The target is a cold shock domain-containing protein from Chloroflexota.

Target sequence: MSSRLRAVTCQRCGSGFVLTTNYLDLLARRGVKVVVPALCPTCFLATGPLRKERGKVKWFDSRKHYGFIITEEGREIFFHEKQILGDGLDGPKEGQVALFHVRYRVEGPEALNVELTRG

Starting minibinder sequence: QSEEELIRRLRRIFRRAGVPERLQRRLLRALRRSLEKMRSGTMTPEDREFYRILMVYINNIIEFVRMQ

In silico complex, binder last:
Amino acid sequence: MSSRLRAVTCQRCGSGFVLTTNYLDLLARRGVKVVVPALCPTCFLATGPLRKERGKVKWFDSRKHYGFIITEEGREIFFHEKQILGDGLDGPKEGQVALFHVRYRVEGPEALNVELTRG
Amino acid sequence: QSEEELIRRLRRIFRRAGVPERLQRRLLRALRRSLEKMRSGTMTPEDREFYRILMVYINNIIEFVRMQ
């Protein structure tokens, strides 16, 4: 059996851990939405999964393939087009409600697994 | 019956993978709680998300052992 390996840095404790992608690929082929773990197992068990947050698209630039979401608390969160779930042809629109997970990186927070809804 | 067999198999796999014993116990406890909620029909959406991610970690360990 052959698996691809992916090195991941835990966003809470900073430790490295390794994921195999076979199971994630299986879920994706079956249409199951899967969040790639951002936490090592120890931190996940201690704190639970990253909380799903809510915000609205502040702006999106289709030429640059990214935009920002503003949360209910007023924080601005970067997101890349590839993090948008679904196949929307129109792209994100200002004011659109977004549900997402936040990953903290050196560059700042990034929204993952962005679900866009009307209105 | 089937759950206890699953738990026994997972414990053996975790030991083969070298998972620290404290982490083994915590993973299995979390799994038992999720399965209990599933059987009793009391899973919230948050419980389902927790279970989904827990299964990613468990399957990662299983796959790691299989690569050996």
């Amino acid at each position: 059996m052959s698996s691809r390996l992916r090195a991941v840095t835990c966003q809470r404790c900073g430790s490295g851990f390794v994921l195999t992608t076979n199971y994630l690929d299986l879920l994706a082929r079956r249409g199951v939405k899967v969040v790639v773990p951002a936490l090592c197992p120890t931190c996940f068990l201690a704190t639970g999964p990253l909380r799903k947050e809510r915000g609205k698209v502040k702006w999106f630039d289709s030429r640059k393939h990214y935009g920002f979401i503003i949360t209910e608390e007023g924080r601005e969160i970067f997101f890349h087009e590839k993090q948008i779930l679904g196949d929307g042809l129109d792209g994100p629109k200002e004011g659109q409600v977004a549900l997402f997970h936040v990953r903290y990186r050196v560059e700042g927070p990034e929204a993952l697994n962005v679900e866009l809804t009307r209105g | 019956q089937s759950e206890e067999e699953l738990i026994r198999r997972l414990r053996r796999i975790f030991r083969r993978a070298g998972v620290p014993e404290r982490l083994q116990r915590r993973l299995l406890r979390a799994l038992r709680r999720s399965l209990e909620k599933m059987r009793s029909g009391t899973m919230t959406p948050e419980d389902r998300e927790f279970y989904r991610i827990l299964m990613v970690y468990i399957n990662n360990i299983i796959e790691f052992v299989r690569m050996q």

The structures and effects described here come from a computational model, so they are plausible predictions that no experiment has checked.

## Variant 1: R26M and N59T

With R26M in the binder's second helix and N59T in its third, computed binding goes down. Met26 still touches the target's Leu45, but it cannot donate the hydrogen bond that Arg26 makes to that residue's backbone. Thr59, like Asn59, lies against target Tyr23, while binder Met55 loses that ring. The missing hydrogen bond is a plausible cost, though either mutation could be responsible. The starting design remains the parent, on which the next variant is built.

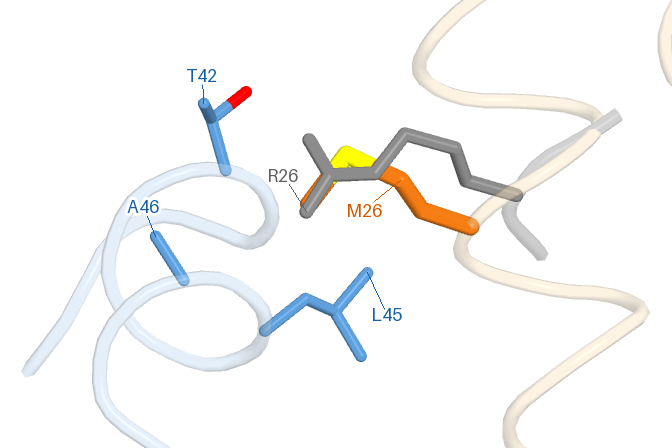
R26M near target Thr42, Leu45 and Ala46, with the old side chain in gray, the new one in orange and the target's residues in blue. Each close-up shows one of several predicted models, with close polar atoms joined by dashes; the text counts only contacts that most of the models share.

## Variant 2: R66Q

R66Q, near the end of helix 3, leaves predicted affinity about the same. Neither arginine nor glutamine makes lasting contact with the target here, which probably explains why the charge is dispensable. Nearby, binder Glu63 rearranges its hydrogen bonds with no evident benefit, and the mutation is not kept.

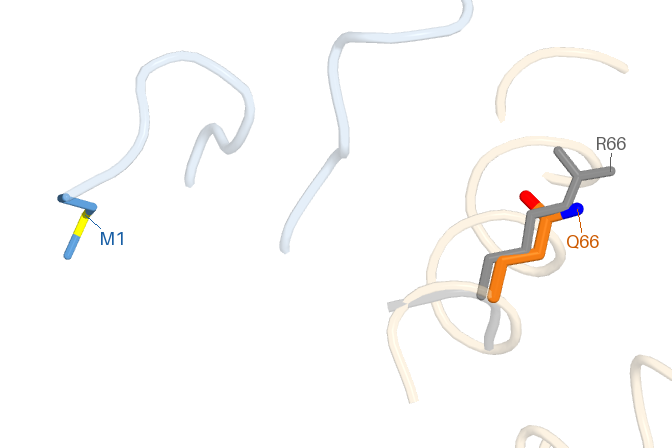
R66Q shown with target Met1.

## Variant 3: N59I

Predicted affinity decreases with N59I. Ile59 still meets target Tyr23, but binder Met55 loses its contact with that ring, and binder Glu63 loses its hydrogen bond to target Ser3. The same losses accompany Thr59 in variant 1, so a side chain that branches close to the backbone may fit poorly here. Asn59 stays.

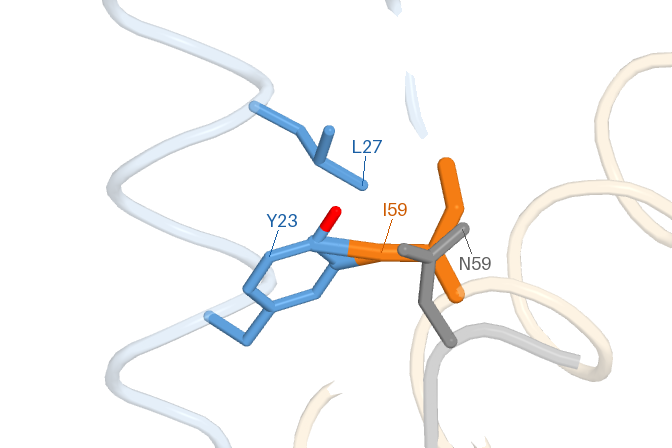
N59I beside target Tyr23 and Leu27.

## Variant 4: F50M

F50M, early in helix 3, sends computed binding down. Both side chains rest on the target's Phe44, but a flexible methionine probably matches that aromatic surface less well than a flat, rigid ring does. The parent keeps Phe50.

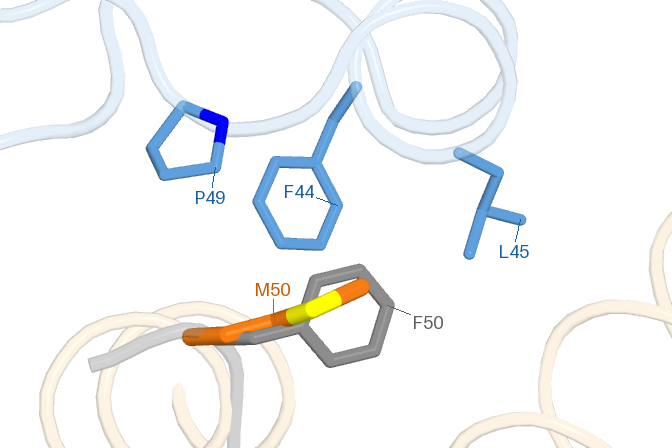
F50M with target Phe44, Leu45 and Pro49.

## Variant 5: R26L and M55F

When R26L is paired with M55F, predicted affinity decreases. Leu26 gives up arginine's hydrogen bond to the backbone of target Leu45 and only grazes that residue. Phe55 hardly reaches target Tyr23, against which methionine sits closely. Both sites loosen, so the loss cannot be assigned to one of them, and both mutations are dropped.

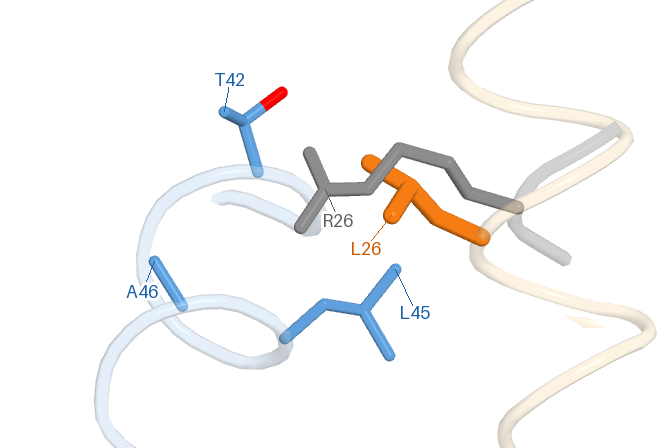
R26L near target Thr42, Leu45 and Ala46.

## Variant 6: R48E and I53T

Computed binding goes up with R48E and I53T, both in helix 3. Where Ile53 touches target Phe44, the smaller Thr53 touches Pro37 as well, and binder Leu54 now reaches Phe44 too. This suggests that the helix settles more snugly onto the hydrophobic patch. Binder position 48 has no stable partner before or after, although reversing its charge could act at a distance. The mutations go forward together in the new parent.

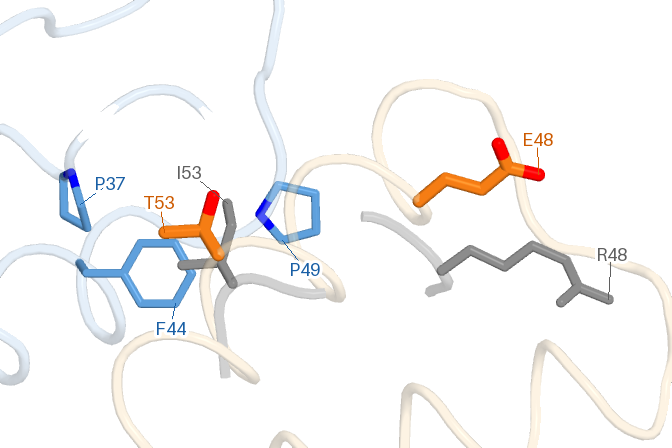
I53T and R48E, shown with target Pro37, Phe44 and Pro49.

## Variant 7: Y57R

Y57R makes predicted affinity decrease sharply. In the parent, Tyr57 nestles among target Pro37, Cys40, Pro41 and Phe44 and hydrogen-bonds to the backbone of Leu39. With arginine, the binder cannot be placed reliably, so there are no new contacts to read. A long, charged side chain is probably costly to bury in this largely nonpolar site, and the variant is discarded.

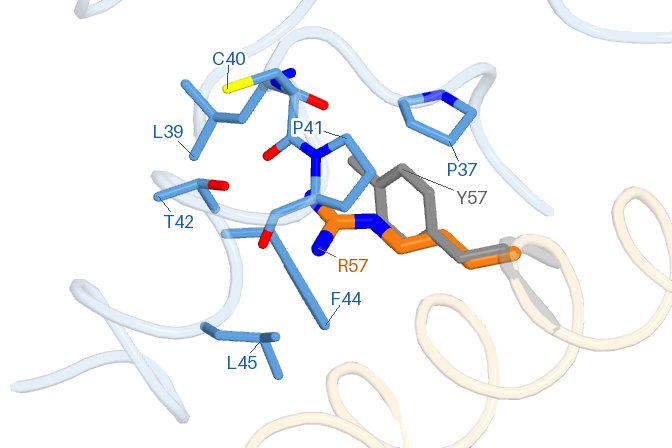
Y57R laid onto the parent's pose, among target Pro37, Leu39, Cys40, Pro41 and Phe44.

## Variant 8: F50G and V56P

With F50G and V56P, computed binding goes down steeply, and no dependable bound structure emerges. Glycine removes the ring that covers target Phe44, Gly48 and Pro49. Proline replaces a valine that fits against target Tyr23, Leu24 and Pro37. Both newcomers also tend to destabilize helices, so the damage may extend to helix 3 itself. The parent is unchanged.

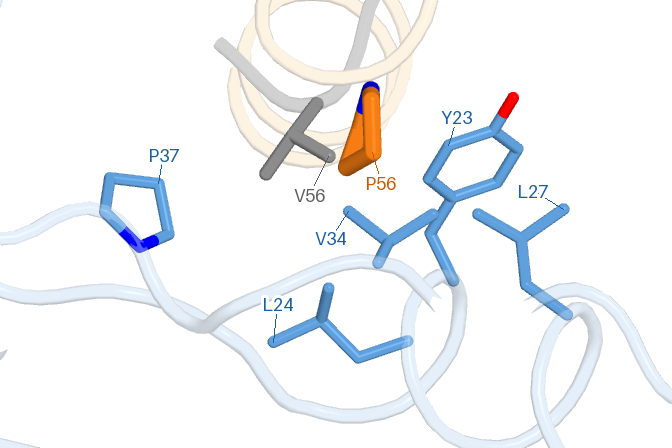
V56P superimposed on the parent's pose, near target Tyr23, Leu24 and Pro37.

## Variant 9: Y57G

A large decrease in predicted affinity follows Y57G, and the binder's position is again uncertain. Glycine has no side chain to fill the space between target Pro37, Pro41 and Phe44 or to reach the Leu39 backbone. No charge is introduced this time, which points to an empty site, a floppier helix or both. The parent retains Tyr57.

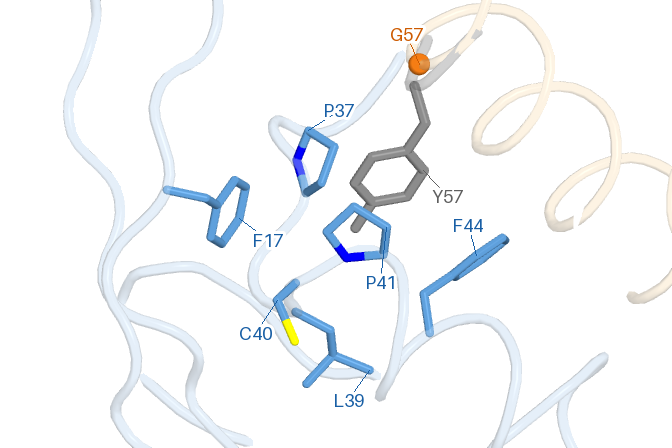
Y57G overlaid on the parent's pose, with target Pro37, Leu39, Pro41 and Phe44.

## Variant 10: F50Y and Y57L

Combining F50Y with Y57L leaves computed binding roughly level. Tyr50 covers the same target residues as Phe50. Leu57 holds on to target Pro37, Pro41 and Phe44, but loses Cys40 and the hydrogen bond to Leu39. Meanwhile, binder Glu49 gains a contact with target Arg103 and a salt bridge to Arg105. Hydrophobic bulk may be enough at position 57, or gains elsewhere may mask a loss. Neither mutation is adopted.

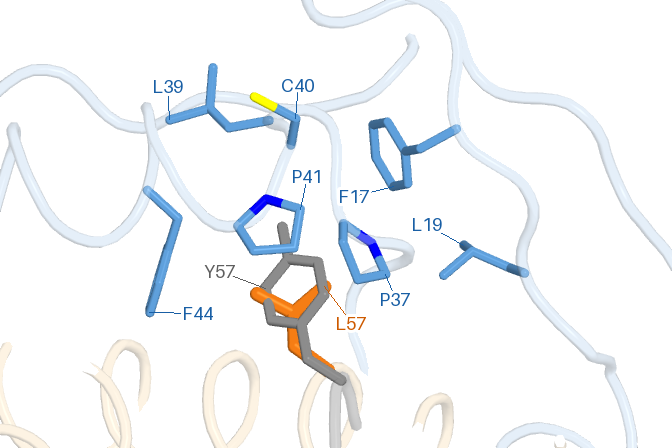
Y57L among target Pro37, Leu39, Cys40, Pro41 and Phe44.

## Variant 11: Y57H

Predicted affinity increases with Y57H. Histidine keeps tyrosine's contacts with target Pro37, Cys40, Pro41 and Phe44, along with the hydrogen bond to the Leu39 backbone. Since the partners are identical, they do not explain the gain, though the smaller ring may make that bond with less crowding. This variant becomes the parent.

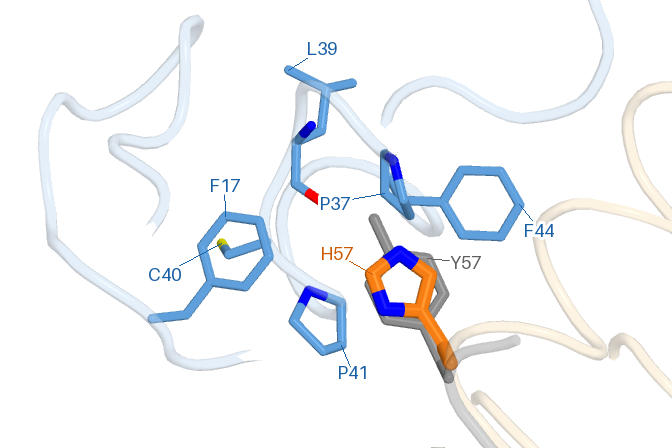
Y57H surrounded by target Pro37, Leu39, Cys40, Pro41 and Phe44.

## Variant 12: T53I and N60R

T53I and N60R together bring computed binding down. Ile53 touches target Pro37 and Phe44, just as threonine does. The clearer change is at binder position 60, where asparagine's short amide hydrogen-bonds to the backbone of target Val18 and Thr20. Arg60 merely leans on Val18 and Leu19 in the same strand. Losing those bonds is the likelier cause, although it is not tested separately, and the parent stands.

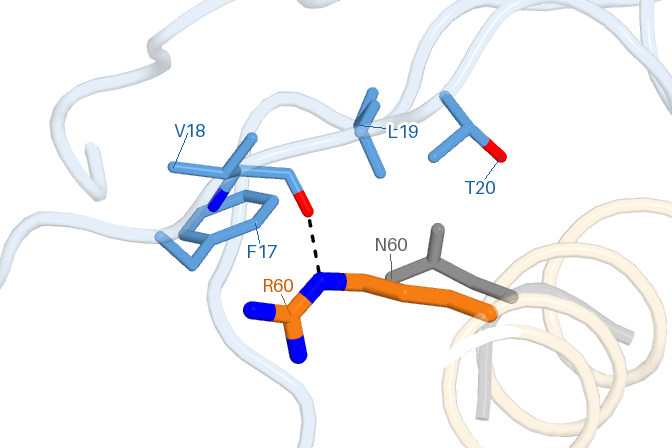
N60R alongside target Phe17, Val18, Leu19 and Thr20.

## Variant 13: T53I and F64L

Pairing T53I with F64L makes little difference to predicted affinity. Ile53 stays on target Phe44 while trading Pro37 for Val35, and binder position 64 shifts from target Val18 to Thr20. These look like even exchanges, which adds to the suspicion that N60R drives the loss in variant 12. Neither mutation is carried forward.

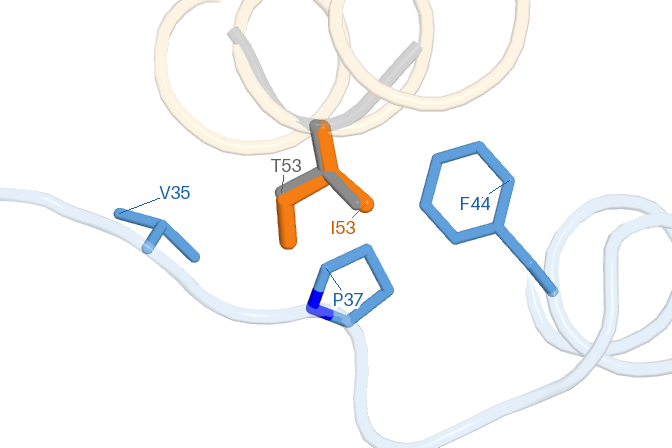
T53I next to target Val35, Pro37 and Phe44.

## Variant 14: F50R and H57Y

With F50R and H57Y, predicted affinity decreases. Arg50 still touches target Phe44 and adds hydrogen bonds to the backbone of Phe44 and Thr47, but it leaves Gly48 and Pro49 uncovered. Binder Glu46 also loses target Leu50 and His101. Tyr57 has the same partners as histidine, yet it undoes the favorable mutation of variant 11, so arginine's own effect is unclear. The parent keeps Phe50 and His57.

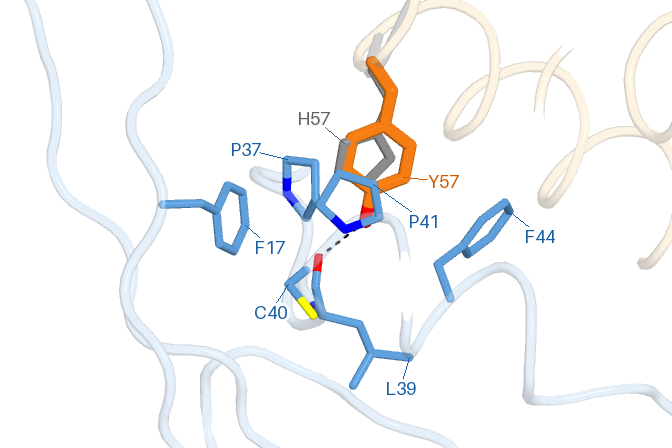
H57Y with target Pro37, Leu39, Cys40, Pro41 and Phe44.

## Variant 15: F50W and E63D

After F50W and E63D, computed binding goes up. Trp50 retains target Phe44, Gly48 and Pro49, extends to Leu45 and hydrogen-bonds to Thr47. Its broad ring and NH group seem well matched to a nonpolar patch with a polar edge. The shorter Asp63 stays against target Thr20 and hydrogen-bonds to it in place of Asn22. Elsewhere, binder Glu46 gains a hydrogen bond to target Asn113, and binder Asp47 takes over its contact with target Leu50. Either mutation may contribute, and both enter the new parent.

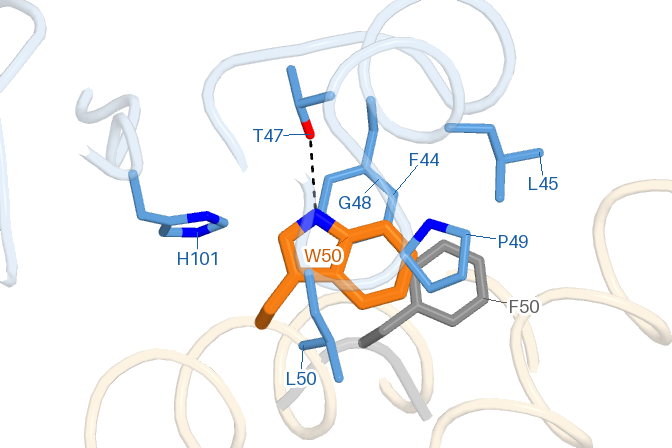
F50W near target Phe44, Leu45, Thr47, Gly48 and Pro49.

## Variant 16: F64L

Predicted affinity holds about steady with F64L alone. In this parent, Phe64 spans target Leu5, Val18 and Thr20, whereas leucine reaches only Thr20. Binder Met67 picks up the contact with Leu5, which may compensate for the smaller side chain. Phe64 stays.

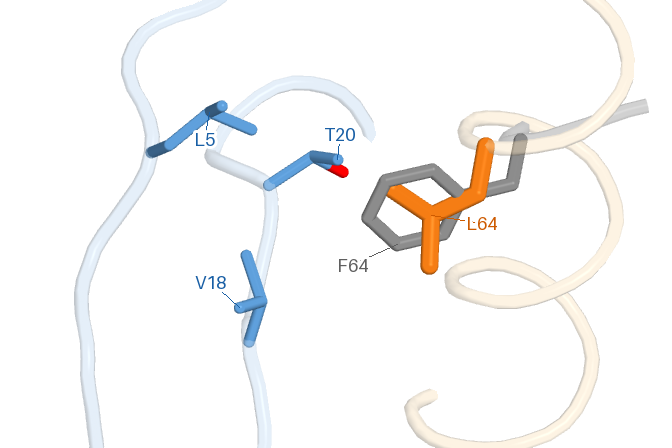
F64L beside target Leu5, Val18 and Thr20.

## Variant 17: R26W and V56L

R26W with V56L drives computed binding far down. Trp26 lies on target Leu45 and Ala46 but lacks the hydrogen bond that Arg26 makes, in this parent, to the backbone of target Thr42. Binder Leu23 also comes away from target Pro41. Leu56 keeps valine's target partners, Tyr23, Leu24 and Pro37. The contacts hardly explain so large a drop, though extra bulk at either site could wedge the surfaces apart. Both mutations are discarded.

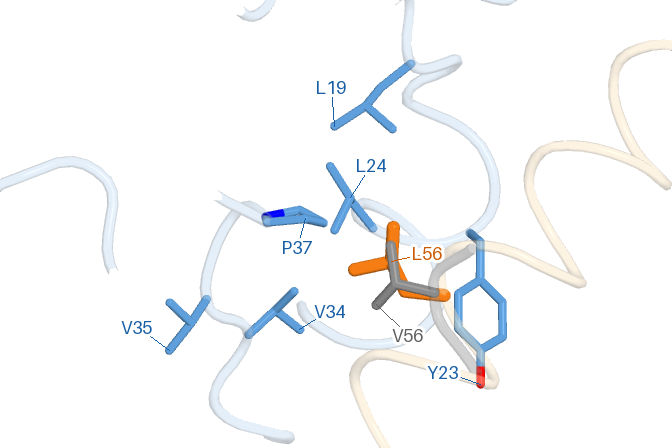
V56L among target Tyr23, Leu24 and Pro37.

## Variant 18: T53I and F64L

On the parent carrying Trp50 and Asp63, T53I and F64L again leave predicted affinity essentially unchanged. Ile53 adds target Val35 to threonine's partners, Pro37 and Phe44. Leu64 keeps only target Thr20, and binder Met67 fills in at target Leu5. Both positions appear to tolerate these swaps, and the parent is retained.

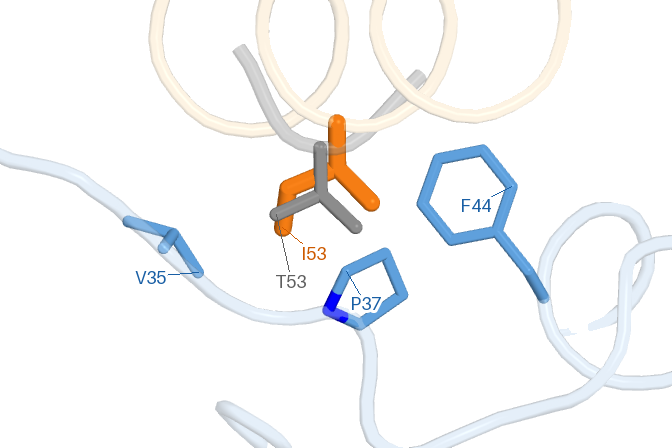
T53I with target Val35, Pro37 and Phe44.

## The resulting design

The best design overall is variant 15, which carries R48E, F50W, I53T, Y57H and E63D. Its predicted affinity is far higher than that of the starting design, and its interface is modelled with confidence.

Final sequence: QSEEELIRRLRRIFRRAGVPERLQRRLLRALRRSLEKMRSGTMTPEDEEWYRTLMVHINNIIDFVRMQ

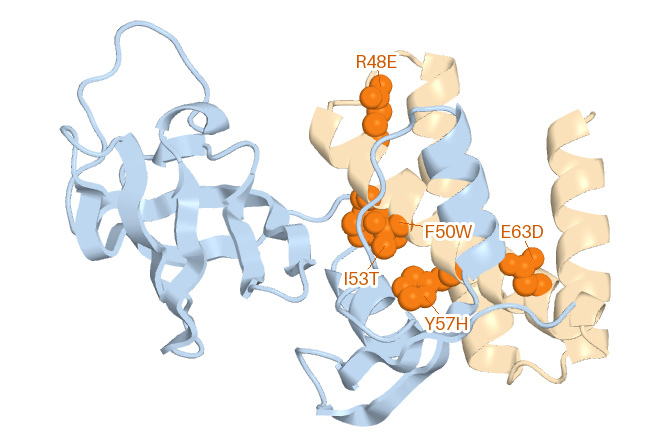
The whole final complex, with the target in pale blue, the binder in pale orange and the side chains that differ from the start as orange spheres.

## What this target wants

The predictions favor a binder that lays helix 3 across the target's hydrophobic patch around Pro37, Pro41 and Phe44. Binder position 57 does best with histidine, a compact ring that fills the site and hydrogen-bonds to the target backbone. Position 50 favors an aromatic side chain, with tryptophan in the best design. Between them sit the modestly sized Thr53 and Val56, though isoleucine also seems acceptable at 53.

Around this core, the favored designs keep polar side chains that reach the target's backbone: binder Asn60 at the target strand holding Val18 and Thr20, and binder Arg26 at the target helix holding Thr42 and Leu45. They also keep binder Met55 and Asn59 against target Tyr23, and an acidic residue at binder position 63 beside target Thr20. Binder positions 64 and 66 tolerate the swaps tried.

On the binder, the predictions argue against arginine or glycine at 57, methionine at 50 and isoleucine at 59. With less certainty, because these mutations come in pairs, they also disfavor hydrophobic replacements for Arg26, glycine at 50, phenylalanine at 55, proline or leucine at 56 and arginine at 60.